Scientist: The target is a DUF1330 domain-containing protein from Litoribrevibacter: MAYEIHVGVRVEDEAGYQAYREGMYPILQKYQGDFVFDLSVDKLLKSPLEEAVNRVFIIRFCDQAKKEAFFSDPEYLAVRQQYFEPSVGYSAMLRAYDVESGIEG

The starting nanobody, numbered sequentially like the target, is: EVQLVESGGGLVQAGGSLGLSCSASGLSDSIDSMGWYRQAPGKQREFVARIYINGKTYYADTVKGRFTISRDNAKNTVYLQMNSLKPEDTAVYYCSSLTRDFQHYWGQGTLVTVSS

The predicted pose of the binder on its target:
Amino acid sequence: MAYEIHVGVRVEDEAGYQAYREGMYPILQKYQGDFVFDLSVDKLLKSPLEEAVNRVFIIRFCDQAKKEAFFSDPEYLAVRQQYFEPSVGYSAMLRAYDVESGIEG
Amino acid sequence: EVQLVESGGGLVQAGGSLGLSCSASGLSDSIDSMGWYRQAPGKQREFVARIYINGKTYYADTVKGRFTISRDNAKNTVYLQMNSLKPEDTAVYYCSSLTRDFQHYWGQGTLVTVSS
């Protein structure tokens, strides 16, 4: 079963966030992860979140263990600390779920 | 199991100061940030302050210059120093932690009452 996480973030420094995406993506691929959906959000019309977000994305991993390993990888954590933390003022998990491997996005 | 325990709430006169603390357990390996939200009676919970593991801080506009968030990574503890308190700061203050995979955890809350 594949595993997906659905995340919203508020990007406050676009250049720094772009550097984060460039640094994290090769590491994400090492764990067989990839973006399925990646949106820049202009206007938030309805949301259960405590704060507004301007970027929404879905990452798919081949399983939950790979997702957990990615977020614990020391190289990823260094990229996150250097680029994500100074650039993102808010983030939240919207949903996480198992996906049947035959269901295509 | 994840536990967040707040302390330091109480009654304080307007213009006074109060310090809050929050300890996290069960999360030490995965914490990305810790912070504070507050909820006044009849209102929605609102953001107060957040601090990341690298020390980067974010504040709500209504508290900038008056509140300072800090943390002790060795103890997984976050502190909120509240100065120049106003009656509108009266609320239940909730500790929050966010993991690197974006999961939020909440404490039980501590009441801060600011009397005029």

Colleague: All structures and binding changes here are computed predictions, not laboratory measurements.

Scientist: True or false: the first trial, Y52W+Y58L+R100K, changes predicted binding very little.

Colleague: False; it deteriorates. In the binder's CDR2, Y52 and Y58 hydrogen-bond to the target's backbone within E85 to V88. Neither replacement keeps those bonds, and nearby N54 loses its own. In CDR3, K100 still meets target R80 but gives up L77. The thinner bonding plausibly costs affinity, and the starting design remains the incumbent.

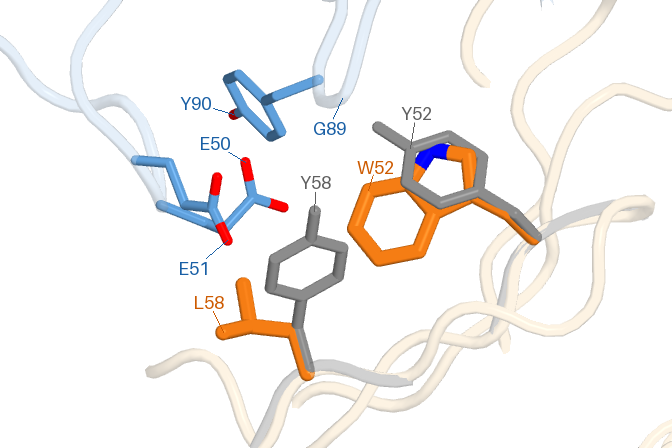
Y58L and Y52W near target E51, G89 and Y90, with the old binder overlaid on the new pose (old side chains gray, new orange, target blue). The close-ups each come from a single predicted structure, whose polar contacts are dashed; the text goes by what most predictions agree on, which may be fewer bonds.

Scientist: Gain, loss or no change from D32S+Y52L+N54D?

Colleague: A large predicted loss, with no reliable placement of the binder. Serine cannot keep the salt bridge from D32, in CDR1, to target R80, and leucine lacks Y52's hydroxyl. D54 would put an acid beside target E85. Any of these might contribute.

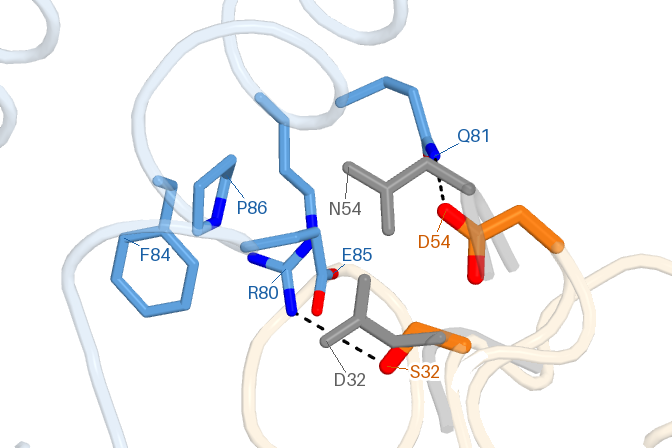
N54D and D32S with target R80, Q81 and E85.

Scientist: Is the Y52S+Y58M variant predicted to bind more strongly?

Colleague: No, it appears comparable, so the incumbent stays. The tyrosines' backbone bonds disappear, but S52 hydrogen-bonds to target E85, M58 rests against target G89, and binder Q103 reaches target M93. These contacts may compensate, so neither ring seems indispensable.

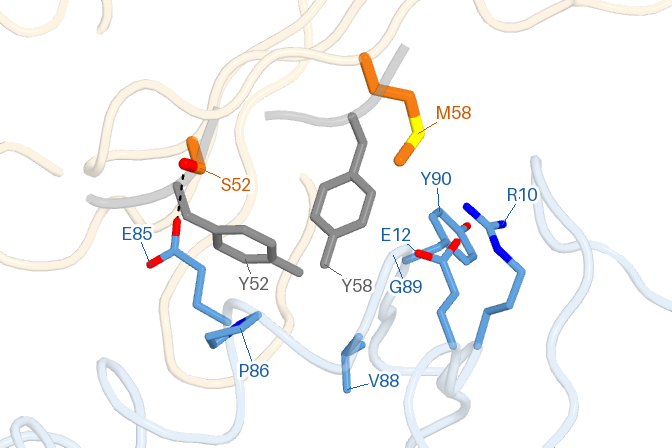
Y58M and Y52S with target E85, V88 and G89.

Scientist: Does N54R+R100W impair binding?

Colleague: No, it improves predicted binding and becomes the incumbent. R54 keeps contact with target Q81 and E85, though with fewer hydrogen bonds than asparagine. W100 retains the backbone bond to target R80 and extends its packing from L77 and R80 to Q81. Removing a positive charge beside R80 may help, but the two mutations cannot be separated.

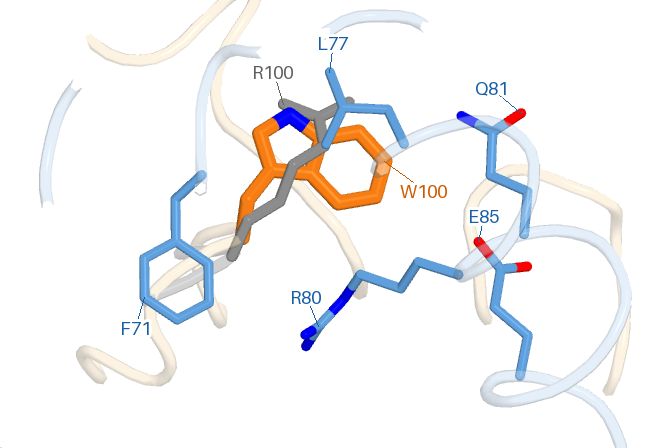
R100W with target L77, R80 and Q81.

Scientist: After I53R+K56V in CDR2, how well does the binder bind?

Colleague: Better than before, by prediction, and both mutations carry forward. I53 lies against target Q81, whereas R53 only grazes Q81 and E85. V56 touches target P86 just as lysine does. These contacts don't explain the gain.

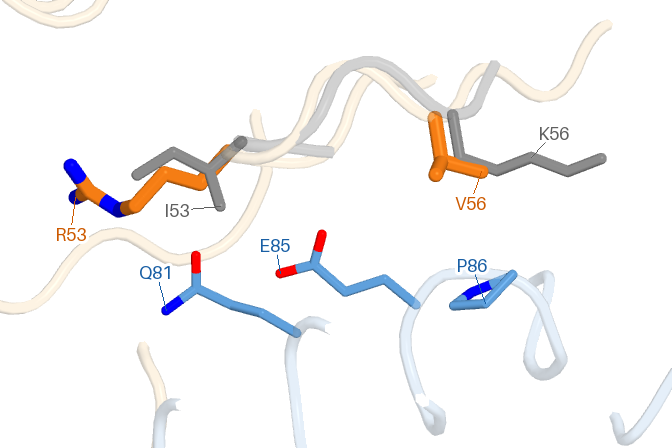
K56V and I53R with target Q81, E85 and P86.

Scientist: True or false: Y58R+W100V+H104N makes little difference against the incumbent.

Colleague: False; predicted binding deteriorates sharply. R58 gains a salt bridge to target E12, but sits near the positive R10 and forfeits tyrosine's backbone bonds. Binder R50 also loses its links to target E51 and G89. In CDR3, V100 trades target Q81 for F71, and N104 keeps histidine's bond to S91 but leaves A92. The disturbance around CDR2 looks the likelier cause.

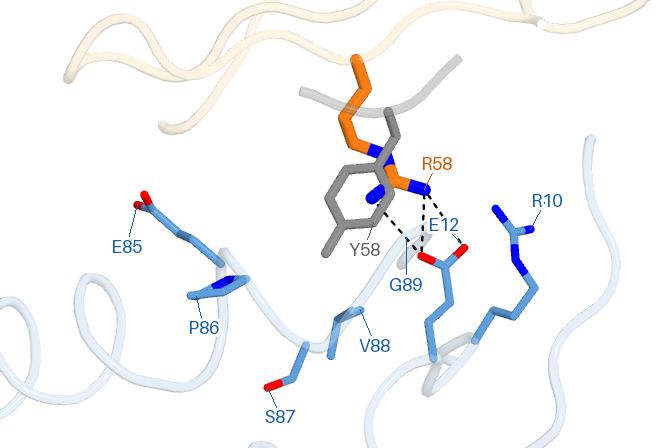
Y58R with target R10, E12 and E85 to G89.

Scientist: What about R50Q+D101E: gain, loss or no change?

Colleague: A heavy predicted loss, and the binder's position becomes uncertain. In the incumbent, R50 forms a salt bridge with target E51, bonds to the G89 backbone and lies against Y90. Glutamine cannot supply that charge, while E101 keeps the charge that D101 pairs with target K67. Chemistry casts more suspicion on R50Q.

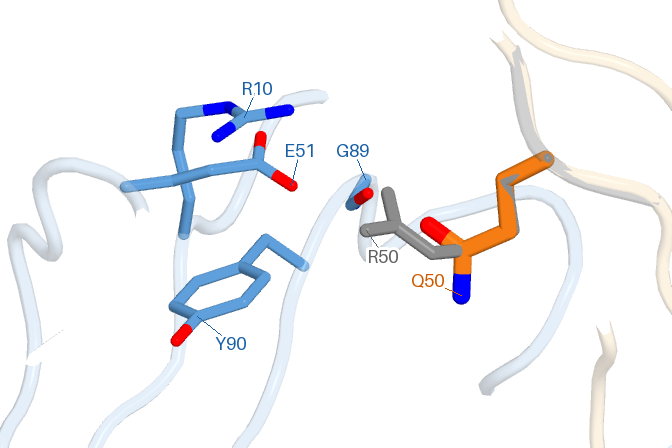
R50Q overlaid on the earlier pose, with target R10, E51, G89 and Y90.

Scientist: Is Y52R+R53H+D101P expected to bind more strongly?

Colleague: No, far more weakly, with no dependable pose. Proline removes the acid facing target K67 and constrains the CDR3 backbone. Arginine replaces the ring lying against target E85, while position 53 has little contact to lose. The blame cannot be divided.

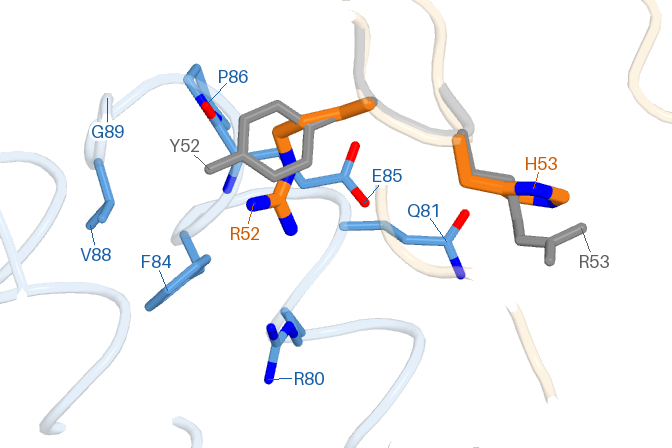
Y52R and R53H overlaid on the earlier pose, with target R80, Q81, E85 and V88.

Scientist: Does R50I+R53K+Y58R impair binding?

Colleague: Yes, severely in the prediction, which settles on no clear complex. R53K is conservative, but isoleucine cannot pair with target E51, and Y58R removes the hydroxyl by the backbone of target E85 and P86. Two neighbouring anchors probably go together.

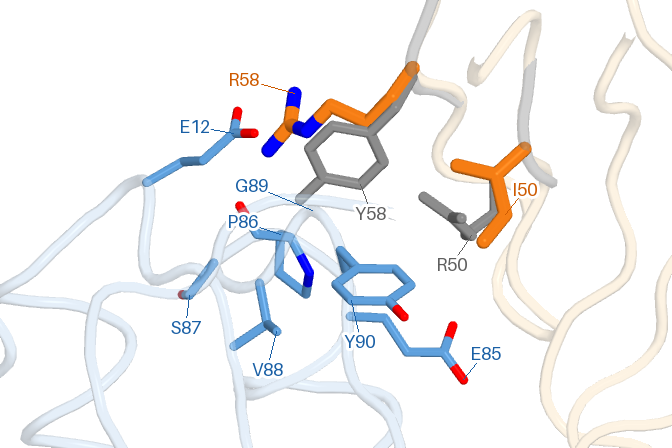
Y58R and R50I overlaid on the earlier pose, with target E12, E85, P86 and Y90.

Scientist: How well does it bind after R50W+W100M?

Colleague: Probably far less well; the modelled placement is unreliable. Methionine could plausibly cover target L77 as W100 does, but tryptophan at 50 puts an uncharged, bulky ring where target E51 had a positive partner. That again suggests R50 matters, without isolating it.

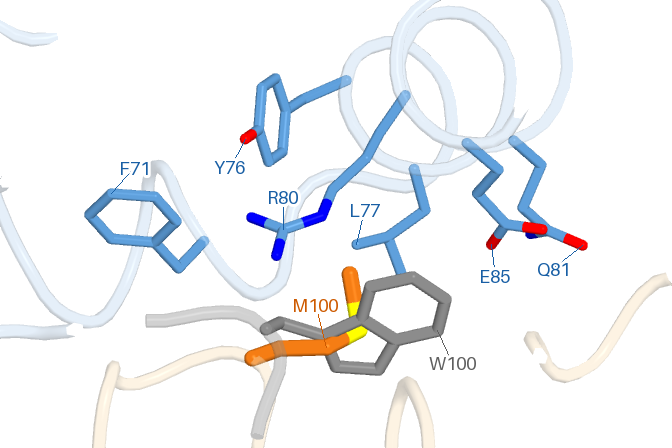
W100M overlaid on the earlier pose, with target L77, R80 and Q81.

Scientist: True or false: Y52R+R54Y leaves binding nearly unchanged.

Colleague: False; the prediction is much worse. R52 preserves tyrosine's contacts with target E85 and V88, but brings positive charge near target R80. Y54 touches target Q81 and E85 without arginine's hydrogen bonds, and binder V56 and Y58 lose their links to target P86. Repulsion and a shifted loop could both contribute.

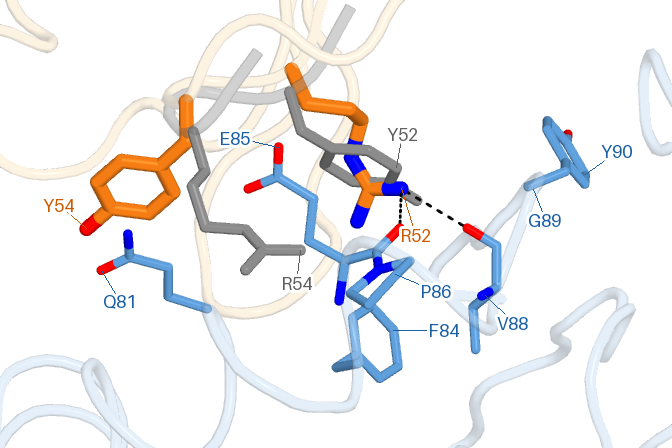
Y52R and R54Y with target Q81, E85, P86 and V88.

Scientist: Gain, loss or no change with R53K+R54Y+F102Y?

Colleague: A large computed loss, leaving no trustworthy pose. Binder F102 nestles among target V7, F71, F84 and M93, a hydrophobic pocket where an added hydroxyl may fit poorly. However, R54Y also appears in the previous losing variant, so F102Y cannot take all the blame.

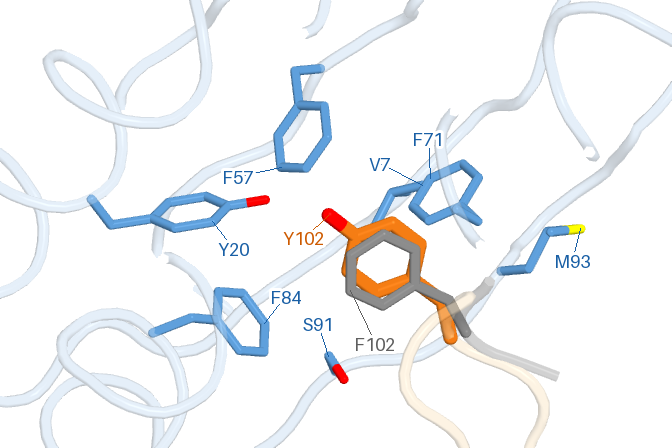
F102Y with target V7, F71, F84 and M93.

Scientist: Is stronger binding predicted for R54I+Y58W+D101N?

Colleague: No, it appears much weaker, and the docking is uncertain. Asparagine neutralizes the partner of target K67, and tryptophan swaps Y58's hydroxyl for bulk. Branched isoleucine may also strain the turn where residue 54 bonds to target E85. All are possible causes.

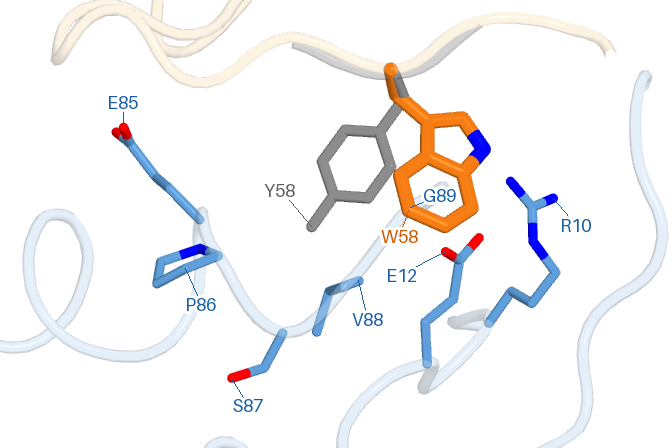
Y58W overlaid on the earlier pose, with target E12 and E85 to G89.

Scientist: Is binding impaired by D32P+R50Y+L98I?

Colleague: Yes, it is predicted to be badly impaired, with no convincing arrangement of the pair. Binder L98, in CDR3, only brushes target R80 and S91. The other two mutations remove salt bridges to target R80 and E51, and proline may reshape CDR1, making those the likelier liabilities.

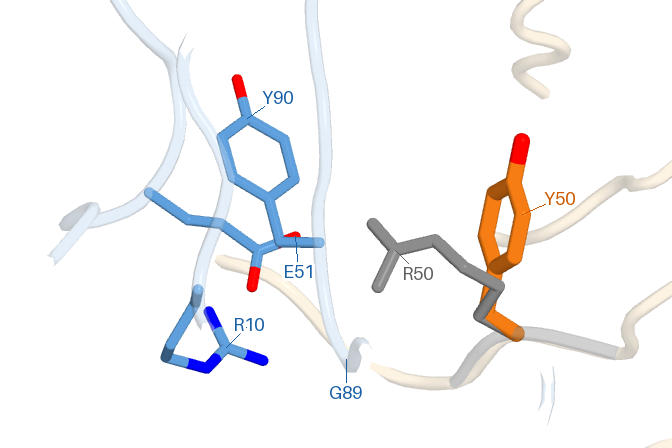
R50Y overlaid on the earlier pose, with target R10, E51, G89 and Y90.

Scientist: After D32S+Y52T+L98R, how does the binder fare?

Colleague: Probably about as well as before, and the incumbent stands. S32 gives up the salt bridge to target R80, and T52 keeps contact with E85 but loses the V88 bond. R98 hydrogen-bonds to the target's S91 backbone as binder H104 lets go of it. D32's salt bridge therefore seems expendable in this combination.

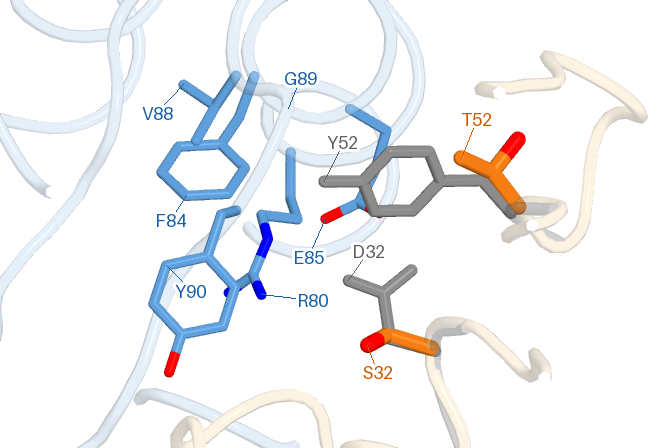
Y52T and D32S with target R80, E85 and V88.

Scientist: True or false: R54T+F102I barely alters binding.

Colleague: False; modelled binding falls steeply, and no pose is credible. Isoleucine is hydrophobic, but shorter and branched, so it may not fill F102's space between target V7, F71 and F84. Threonine also introduces branching in the turn beside target E85.

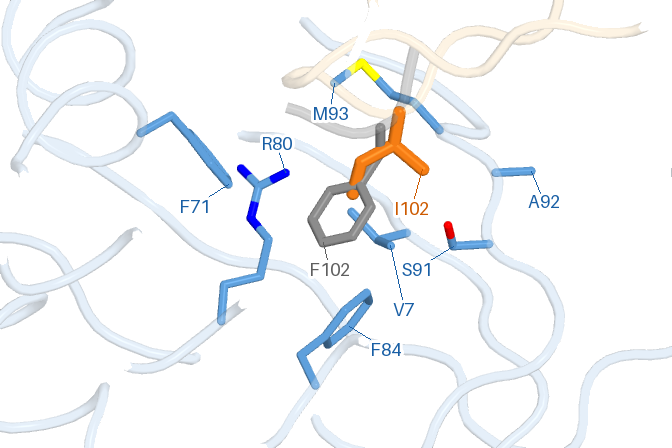
F102I with target V7, F71, F84 and M93.

Scientist: Does R54G+W100V+H104N bring a gain, a loss or no change?

Colleague: A predicted gain, giving a new incumbent. G54 leaves target Q81 but keeps the bond to E85, which needs only the binder's backbone. V100 sits against target F71, L77 and R80, while N104 loses steady contact. Elsewhere, binder R45 forms a salt bridge with target E50, L98 settles against target S91, and V56 moves from target P86 to E85.

Scientist: W100V+H104N also appears with Y58R. What does that comparison teach?

Colleague: Both trials start from the same incumbent, so having R54G instead of Y58R turns a large predicted loss into a gain. Y58R is probably harmful, though glycine may also help by relaxing the turn.

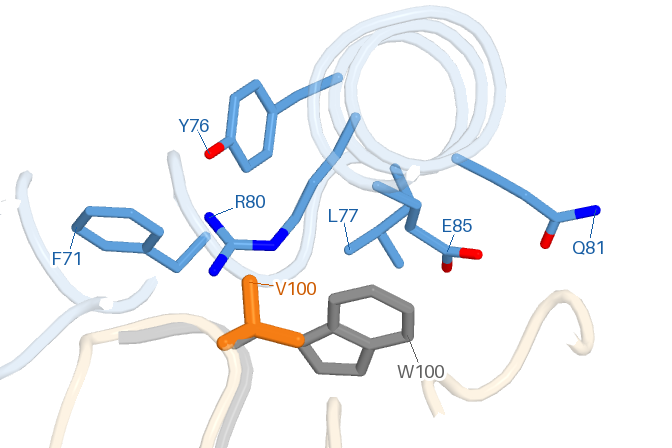
W100V with target F71, L77, R80 and Q81.

Scientist: Is the D29S+S30I+D101E variant predicted to bind more strongly?

Colleague: Yes, and it takes over as incumbent. In CDR1, position 29 has no steady contact either way, and I30 newly skims target S72 and L77. The longer E101 keeps the K67 salt bridge and F71 contact while also packing against K67. No single mutation earns the credit, but tolerance of E101 here points further to R50Q in their earlier pairing.

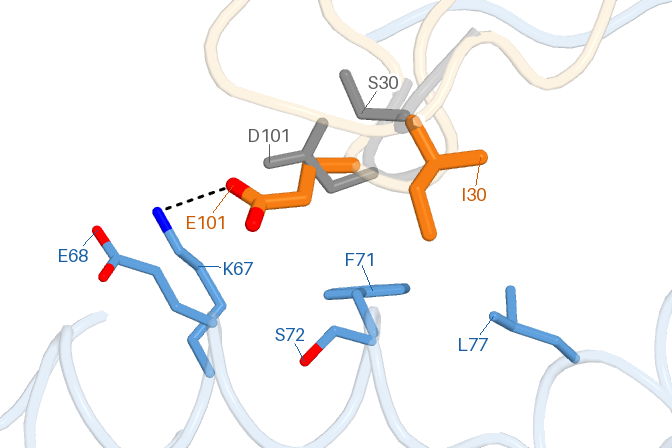
D101E and S30I with target K67, F71, S72 and L77.

Scientist: Does G54F+T99I+F102M impair binding?

Colleague: Yes, the predicted damage is large. M102 still reaches target V7 and F84 and makes a backbone bond with M93, but loses the ring's packing against F71, R80, S91 and M93. Binder E101 loses its salt bridge, and I99 lacks threonine's slight touch on target R80. F54 adds packing with target Q81 and E85, evidently not enough. An underfilled pocket is a plausible explanation.

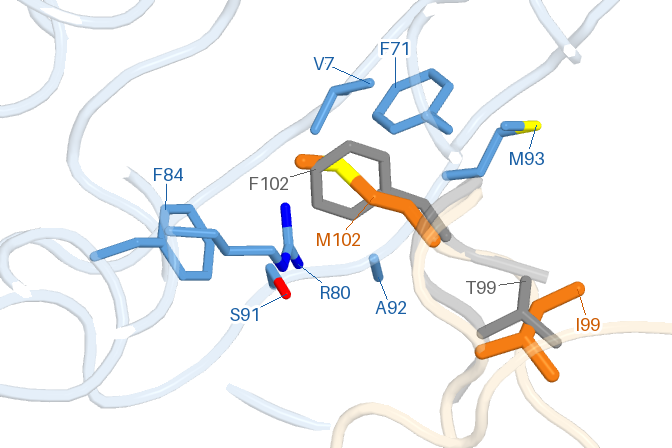
F102M and T99I with target V7, F71, F84 and M93.

Scientist: Which design is best overall?

Colleague: The incumbent, carrying D29S+S30I+I53R+N54G+K56V+R100V+D101E+H104N relative to the start. It is predicted to bind far better, with a confidently modelled interface: EVQLVESGGGLVQAGGSLGLSCSASGLSSIIDSMGWYRQAPGKQREFVARIYRGGVTYYADTVKGRFTISRDNAKNTVYLQMNSLKPEDTAVYYCSSLTVEFQNYWGQGTLVTVSS

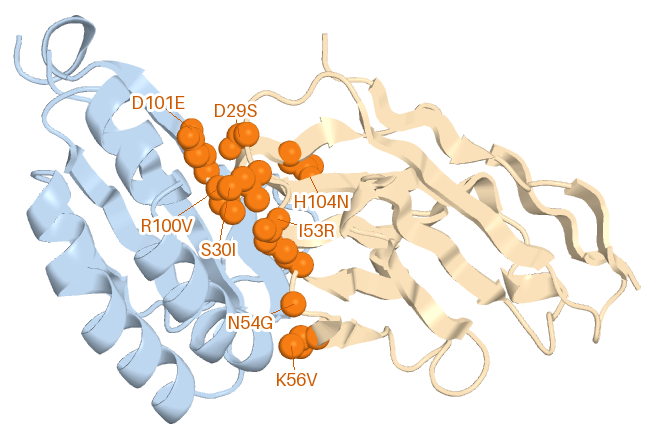
The final complex, with the target pale blue, the binder pale orange and side chains that differ from the start as orange spheres.

Scientist: What does this target want from a binder?

Colleague: The predictions favor phenylalanine at binder 102, filling the pocket of target V7, F71, F84 and M93. Beside it they favor an acid at 101 for target K67, and a hydrophobic residue at 100, valine or tryptophan, against target L77 and R80.

In CDR2, they favor arginine at 50 for target E51, and tyrosines at 52 and 58 bonding to the target's E85 to V88 backbone, although serine or threonine at 52 and methionine at 58 are tolerated in particular combinations. Position 54 needs no side chain to bond with target E85. Framework Y37, F47 and W106 cover target E50 and E51, though no trial varies them.

The predictions argue against replacing R50 or F102, removing the charge at 101, placing arginine at 52 or 58 near the target's own arginines, or putting an aromatic or branched residue at 54. Every trial combines mutations, so these preferences remain inferences.